# Designing a minibinder for a Trichomonas His-Me finger protein

One histidine, near the end of the target chain, is the only residue of this site that sits in a helix. The rest is mostly loop, rich in acidic and small polar side chains, with a phenylalanine and a tyrosine on strands. The target is a His-Me finger endonuclease family protein from Trichomonas vaginalis, and the binder is a 65-residue helical miniprotein. Every structure and binding outcome described here is computed, not measured.

Target sequence: MENNNWETLVADEDYEINTKYPYQIRRKKNGKTVSEYEEKNGYIRLTLNGKKYLKHRLIAIQWIDNPGSFGEVDHYDKVRNNNKIDNLHWCSSSTNNRNRSKANGVEYNFVDEISENSITVSHYGNHEFEDLFYDINADLFYYYNGRQYKELYINENINGSLYVNVYDVNGKRTCITYSKFKRLHNLI

Starting binder: SEEERERAKKELIKELVREVAGNAKNYKEMRRLIRKAEYEFIEKFGEMILAQAKELKREVKRLFQ

Computed backbone of the complex, before any changes:
Amino acid sequence: MENNNWETLVADEDYEINTKYPYQIRRKKNGKTVSEYEEKNGYIRLTLNGKKYLKHRLIAIQWIDNPGSFGEVDHYDKVRNNNKIDNLHWCSSSTNNRNRSKANGVEYNFVDEISENSITVSHYGNHEFEDLFYDINADLFYYYNGRQYKELYINENINGSLYVNVYDVNGKRTCITYSKFKRLHNLI
Amino acid sequence: SEEERERAKKELIKELVREVAGNAKNYKEMRRLIRKAEYEFIEKFGEMILAQAKELKREVKRLFQ
């Protein structure tokens, strides 16, 4: 019986990829396994015919449909070397930036559920958002990544005003001030 | 009445689903039209809760081919 675990790699036909995790890549001609390198940022990198690739991108190109023609690949659990297919999805740069688990010394909380009466934050000022919510019960803002809700970090300015940093659909950064937001939504 | 208001919200979501799914040419436009639909709902009813946003997106995706 033949074991049919290998497919031609879409990104480079000189190579093949194992369909079973950890999806090893080898050169077809000699069966030599391609060396993998974990970068400081946690991504797995490898070289095929002198060109550098990120493994999660190779896996997404190989097995994950991209009907929206998105340019980036994100890890649902925020573990950058966890390249299981079900942990990866195609996304925009804005979505990818929002799904970071740690930035600027801050570690972010992710939860599977938020209150069903959470407010959809579609617009604030001149900015348009997607996947942004405010949970009235928790008094917290969240971004949805397709699987989990990322709790936004609450900042305080020198006047004691609380705010969250957000990114609009064009990737532009702005902030939402708690008091102004609550007044706009008749919460205070 | 509150029953009439809730019925109106459900009917608007159905209408918005048909408009988005019927007019979107691709996923990028579908996402933009969903955002527009959410804004329209918020303008009419003051807010859109997570349950309603989930329903809109789920039903649009079901009809979009």

Each variant is built on the best design so far, called the baseline, and compared with it.

## 1. Ile49Thr/Ala53Thr

The binder's Ile49 sits in the loop before helix 3, and Ala53 in that helix. Neither has known contacts, since the starting design cannot be placed reliably on the target. The complex with Ile49Thr/Ala53Thr is predicted to be tighter, and this becomes the baseline.

Thr49 lies against the target's Asn117 and makes a backbone hydrogen bond to its Thr120. Thr53 hydrogen-bonds to the same Thr120 and leans on the target's Phe133. Threonine's hydroxyl and methyl plausibly suit this mixed surface, though the two mutations share the credit.

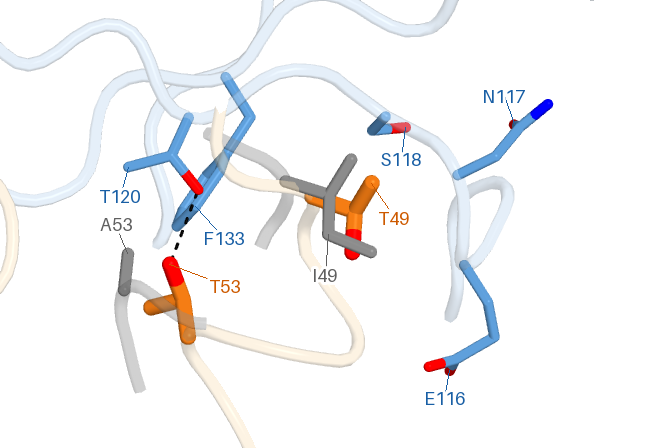
Ile49Thr/Ala53Thr beside target Asn117, Thr120 and Phe133, with old side chains gray, new ones orange and target residues blue. Here and below, any dashes link polar atoms that lie close in one sampled model; some don't hold up in repeat predictions, and the text doesn't count them.

## 2. Tyr39Leu/Ile42Met

On binder helix 2, Tyr39 rests on the target's His123, while Ile42 grazes its Thr120 and Ser122. With Tyr39Leu/Ile42Met installed, the binder is expected to be inferior, so the baseline stays.

No dependable pose emerges. Both positions remain hydrophobic, and the contacts do not explain the loss.

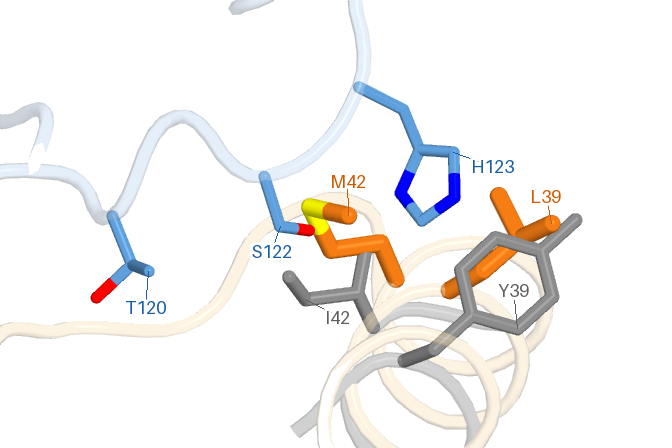
Tyr39Leu/Ile42Met near target Thr120, Ser122 and His123.

## 3. Thr49Leu/Thr53Ser

Both binder threonines hydrogen-bond to the target's Thr120, with Thr49 also touching its Asn117 and Thr53 its Phe133. What Thr49Leu/Thr53Ser produces in the model is much weaker binding, and it is dropped.

The binder loses its defined placement. Leucine may be too bulky and nonpolar for this loop, while serine keeps the hydroxyl but lacks threonine's methyl. Either could be responsible.

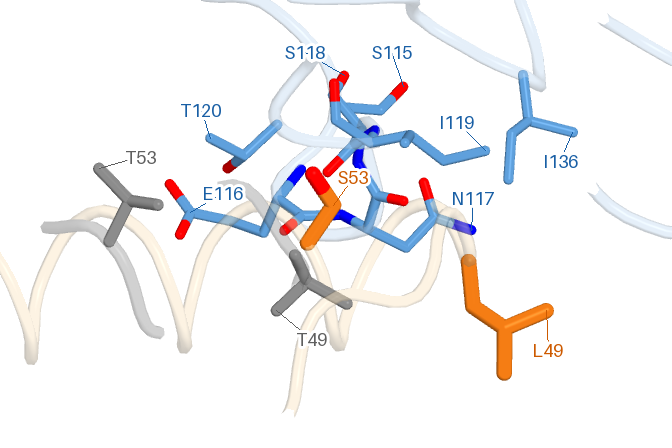
Thr49Leu/Thr53Ser along the target stretch from Ser115 to Thr120.

## 4. Ile42Arg/Lys54Arg

The binder's Ile42 brushes the target's Thr120 and Ser122, and Lys54, on helix 3, forms a salt bridge with the target's Glu116. The predicted consequence of Ile42Arg/Lys54Arg is weakened binding, leaving the baseline unchanged.

The pose becomes uncertain. Arginine preserves the charge at 54, so its different shape may matter, or the new charge at 42 may fit poorly.

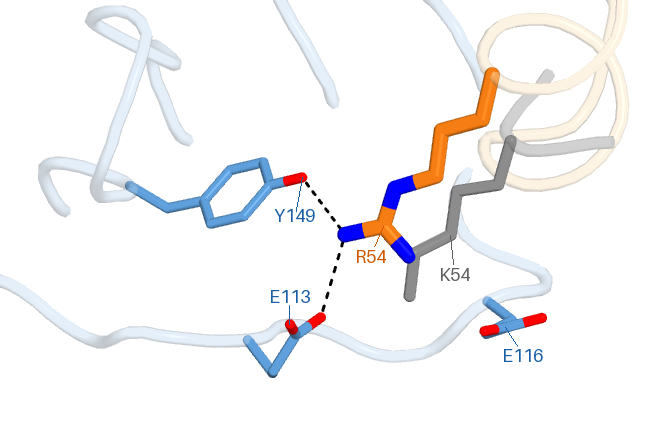
Lys54Arg near target Glu113, Glu116 and Tyr149.

## 5. Arg31Thr/Arg35Tyr

Both arginines reach from binder helix 2 to form salt bridges with the target's Glu130. Arg35 also pairs with target Glu128 and lies against Val169. For the modelled complex, Arg31Thr/Arg35Tyr sharply reduces affinity and is discarded.

No reliable pose remains, probably because neutral side chains cannot replace the charge pairing with this acidic loop.

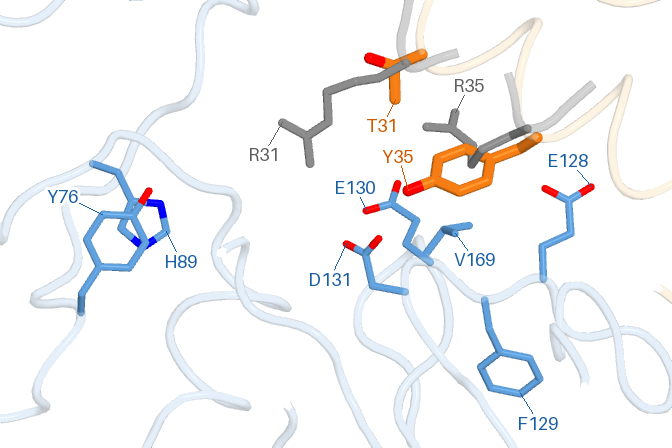
Arg31Thr/Arg35Tyr with target Glu128, Glu130, Asp131 and Val169.

## 6. Lys28Pro/Lys57Asn

Lys28, on binder helix 2, has no lasting target contact, while Lys57, on helix 3, forms a salt bridge with the target's Asp131. The complex bearing Lys28Pro/Lys57Asn is predicted to be far looser, so both lysines stay.

The model cannot settle on a placement. Asparagine removes the charge facing the aspartate, and proline may also disturb helix 2.

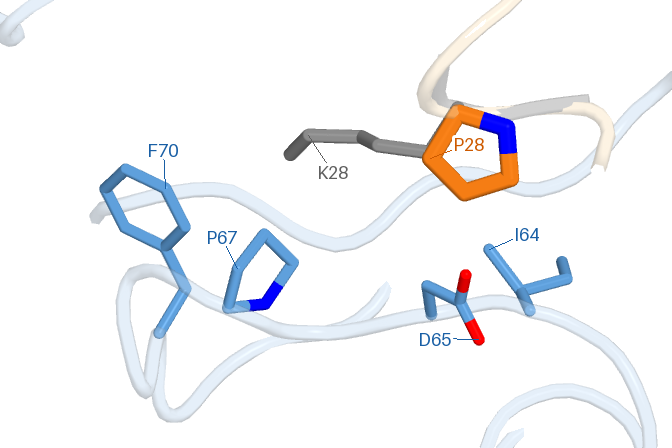
Lys28Pro near target Ile64, Asp65, Pro67 and Phe70.

## 7. Arg35Met/Leu50Glu

The binder's Arg35 bridges the target's Glu128 and Glu130. Leu50, on helix 3, nestles against target Ile114, Glu116 and Phe133, and its backbone hydrogen-bonds to those of target Glu116 and Ser118. With Arg35Met/Leu50Glu installed, the binder is expected to be far inferior, and the baseline holds.

There is no trustworthy pose. Methionine gives up the salt bridges, and glutamate brings negative charge to a greasy patch beside another glutamate. Both probably hurt.

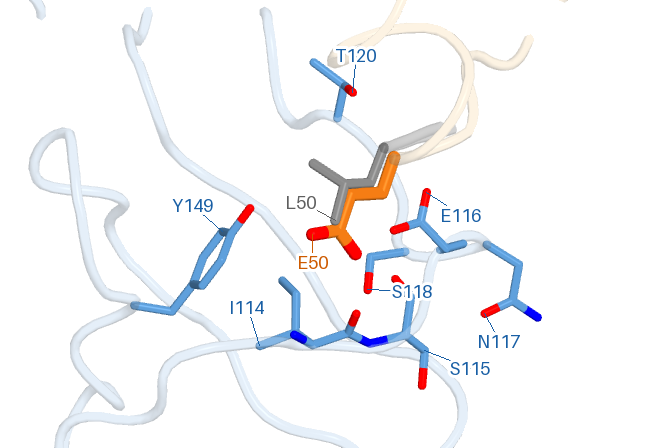
Leu50Glu among target Ile114, Glu116, Ser118 and Tyr149.

## 8. Glu47Pro

Glu47, in the binder loop between helices 2 and 3, rests on the target's Ile119. What Glu47Pro produces here is weaker predicted binding, so it is not adopted.

Pro47 touches both Ile119 and His185 of the target. The binder's Glu38 gains a hydrogen bond to target Ser122, and its Thr53 settles against target Thr120. These added contacts do not account for the decline.

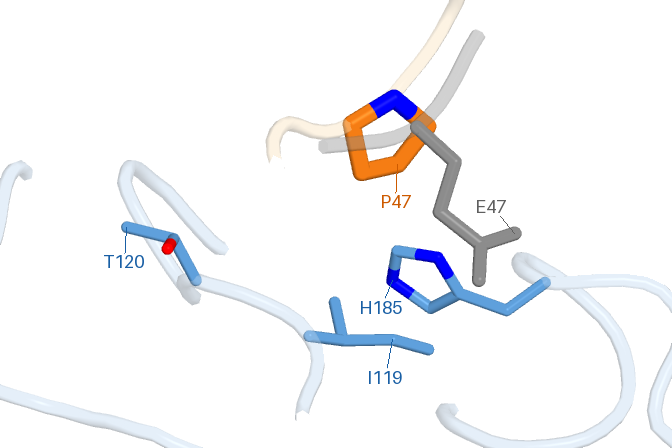
Glu47Pro beside target Ile119, Thr120 and His185.

## 9. Asn26Arg/Arg31His

Asn26, in a binder loop, makes no persistent target contact, whereas Arg31 pairs with the target's Glu130. The computed consequence of Asn26Arg/Arg31His is greatly weakened binding, and the variant is set aside.

The pose is no longer well defined. Histidine is shorter than arginine and mostly uncharged, so it probably cannot keep the salt bridge, and an arginine at 26 does not appear to compensate.

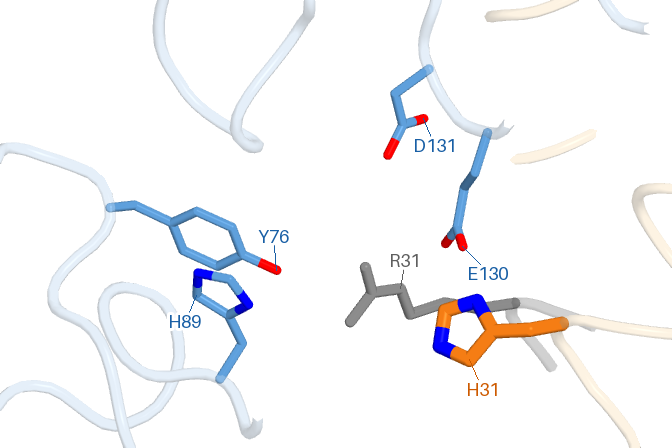
Arg31His near target Tyr76, His89, Glu130 and Asp131.

## 10. Glu38Met/Tyr39Leu

On binder helix 2, Glu38 only skims the target's Thr120, and Tyr39 lies on its His123. For the modelled complex, Glu38Met/Tyr39Leu enhances affinity and becomes the baseline.

Met38 lightly touches target Thr120 and Ser122, and Leu39 keeps the contact with His123. Removing a negative charge near an acidic surface may help. Leu39 also appeared in variant 2, which fared worse, so its value may depend on its neighbors.

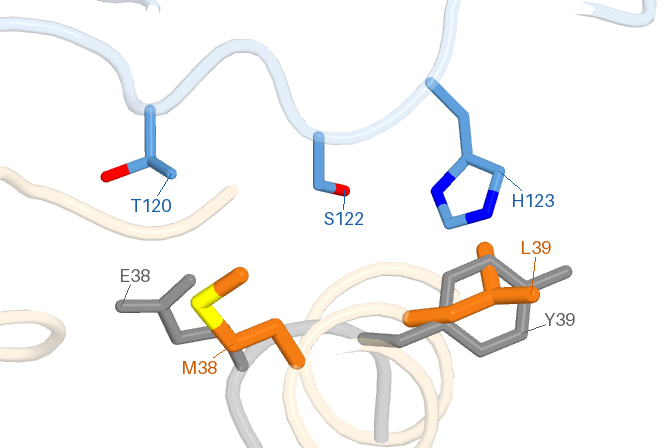
Glu38Met/Tyr39Leu with target Thr120, Ser122 and His123.

## 11. Arg31Met/Leu39Tyr/Lys54Val

The binder's Arg31 pairs with the target's Glu130 and now also touches its Phe70. Leu39 meets target His123, and Lys54 pairs with target Glu116. The complex with Arg31Met/Leu39Tyr/Lys54Val is predicted to be much looser, and none of the three is kept.

A clear pose is lacking. Tyrosine was accommodated at 39 before, so the lost salt bridges are the likelier cause.

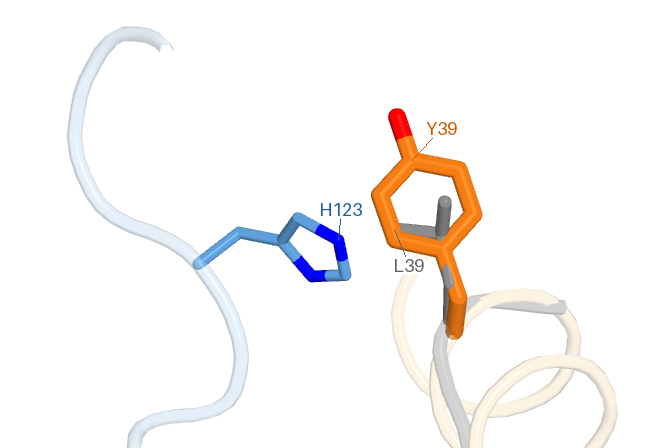
Leu39Tyr next to target His123.

## 12. Leu39Asp/Lys54Asn

The binder's Leu39 sits against the target's His123, and Lys54 holds its Glu116. With Leu39Asp/Lys54Asn installed, the binder is expected to be far poorer, so the baseline stands.

Its placement is again unresolved. Aspartate offers little packing surface and adds negative charge near the target's Glu128, while asparagine cannot form a salt bridge. The two effects cannot be separated.

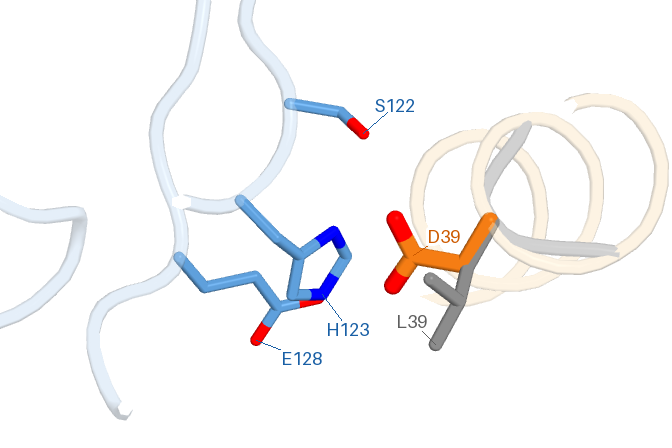
Leu39Asp near target Ser122, His123 and Glu128.

## 13. Glu47Pro

In the current baseline, the binder's Glu47 touches the target's Ile119 and hydrogen-bonds to its His185. What Glu47Pro produces on this background is tighter predicted binding, and it is carried forward.

Pro47 rests on both target residues, and the binder's Met38 sits more firmly on target Thr120 and Ser122. Binder Arg35 stops packing against target Glu128, as does Thr53 against Phe133. The same mutation lost ground in variant 8, before Met38 and Leu39 arrived. Proline may stiffen the loop in a shape that pays off only alongside them.

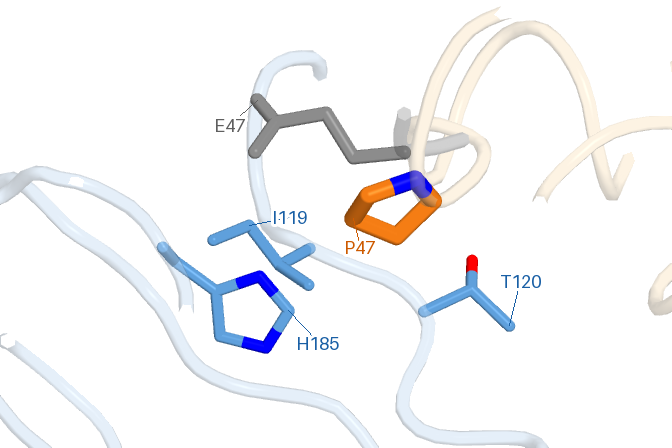
Glu47Pro with target Ile119, Thr120 and His185.

## 14. Val17Thr/Lys28Gln/Ile42Met

Val17, on binder helix 1, and Lys28 have no steady target contacts, and Ile42 just reaches the target's Ser122 and His123. The predicted consequence of Val17Thr/Lys28Gln/Ile42Met is strengthened binding, making this the baseline.

Thr17 stays clear of the target, Gln28 grazes its Gly68, and Met42 grazes its His123. Binder Thr53 no longer packs against target Thr120. Such faint contacts do not explain the gain, and Met42 was also part of the weaker variant 2.

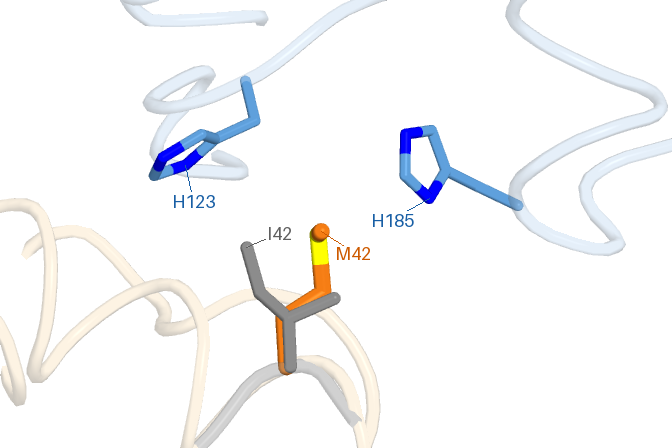
Ile42Met near target His123 and His185.

## 15. Leu12Phe/Gly22Ala/Lys61Glu

The binder's Leu12 and Gly22 lie on helix 1 and Lys61 on helix 3, none in steady contact with the target. For the modelled complex, Leu12Phe/Gly22Ala/Lys61Glu is roughly affinity-neutral, and the baseline is retained.

The replacements also stay off the interface, which probably explains why even a charge reversal matters little.

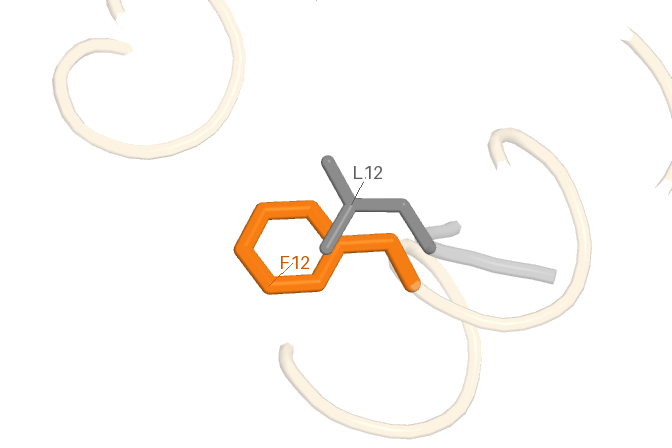
Leu12Phe, with no target residue close enough to draw.

## 16. Met30Leu

Met30 sits on binder helix 2 without a sustained target contact. The complex bearing Met30Leu is predicted to be about as tight as before, so methionine stays.

Leu30 does not engage the target either, and a similar hydrophobic side chain presumably serves equally well.

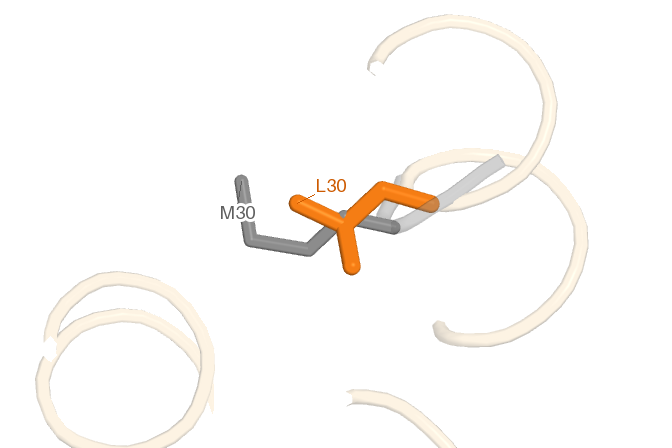
Met30Leu, with no target residue near enough to show.

## What this target wants

The best design is variant 14, which has a confidently modelled interface and is predicted to bind far better than the start. It carries Val17Thr/Lys28Gln/Glu38Met/Tyr39Leu/Ile42Met/Glu47Pro/Ile49Thr/Ala53Thr.

Final binder: SEEERERAKKELIKELTREVAGNAKNYQEMRRLIRKAMLEFMEKFGPMTLAQTKELKREVKRLFQ

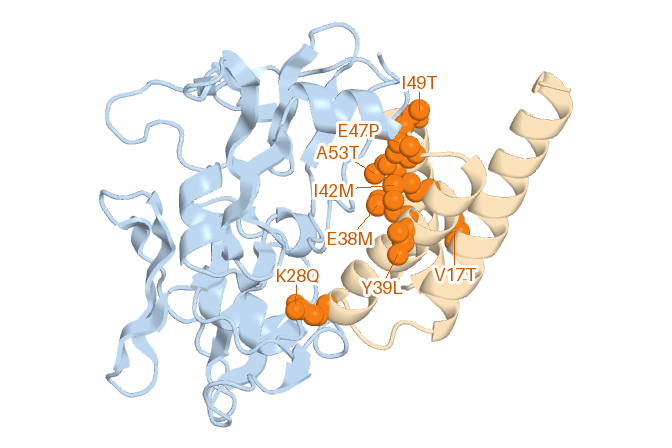
The final complex, with the target pale blue, the binder pale orange and side chains that differ from the start as orange spheres.

The predictions favor a binder loop and helix 3 that fit closely along the target's Glu116 to Thr120. The backbones of binder Met48, Leu50 and Ala51 hydrogen-bond to this stretch, supported by small, polar threonines at 49 and 53. Position 50 appears to need a hydrophobic side chain for the target's Ile114 and Phe133.

They also favor long, positive side chains facing the target's acids: Arg31 to Glu130, Arg35 to Glu128 and Glu130, Lys54 to Glu116, and Lys57 to Asp131. Nonpolar Met38 and Leu39 suit the target's Thr120, Ser122 and His123, and with them present, Pro47 suits its Ile119 and His185.

The changes to avoid, on these predictions, are neutralizing those positive residues, placing acids at binder positions 39 or 50, and replacing the threonine pair. Each was tried only in combination, so the individual costs remain uncertain.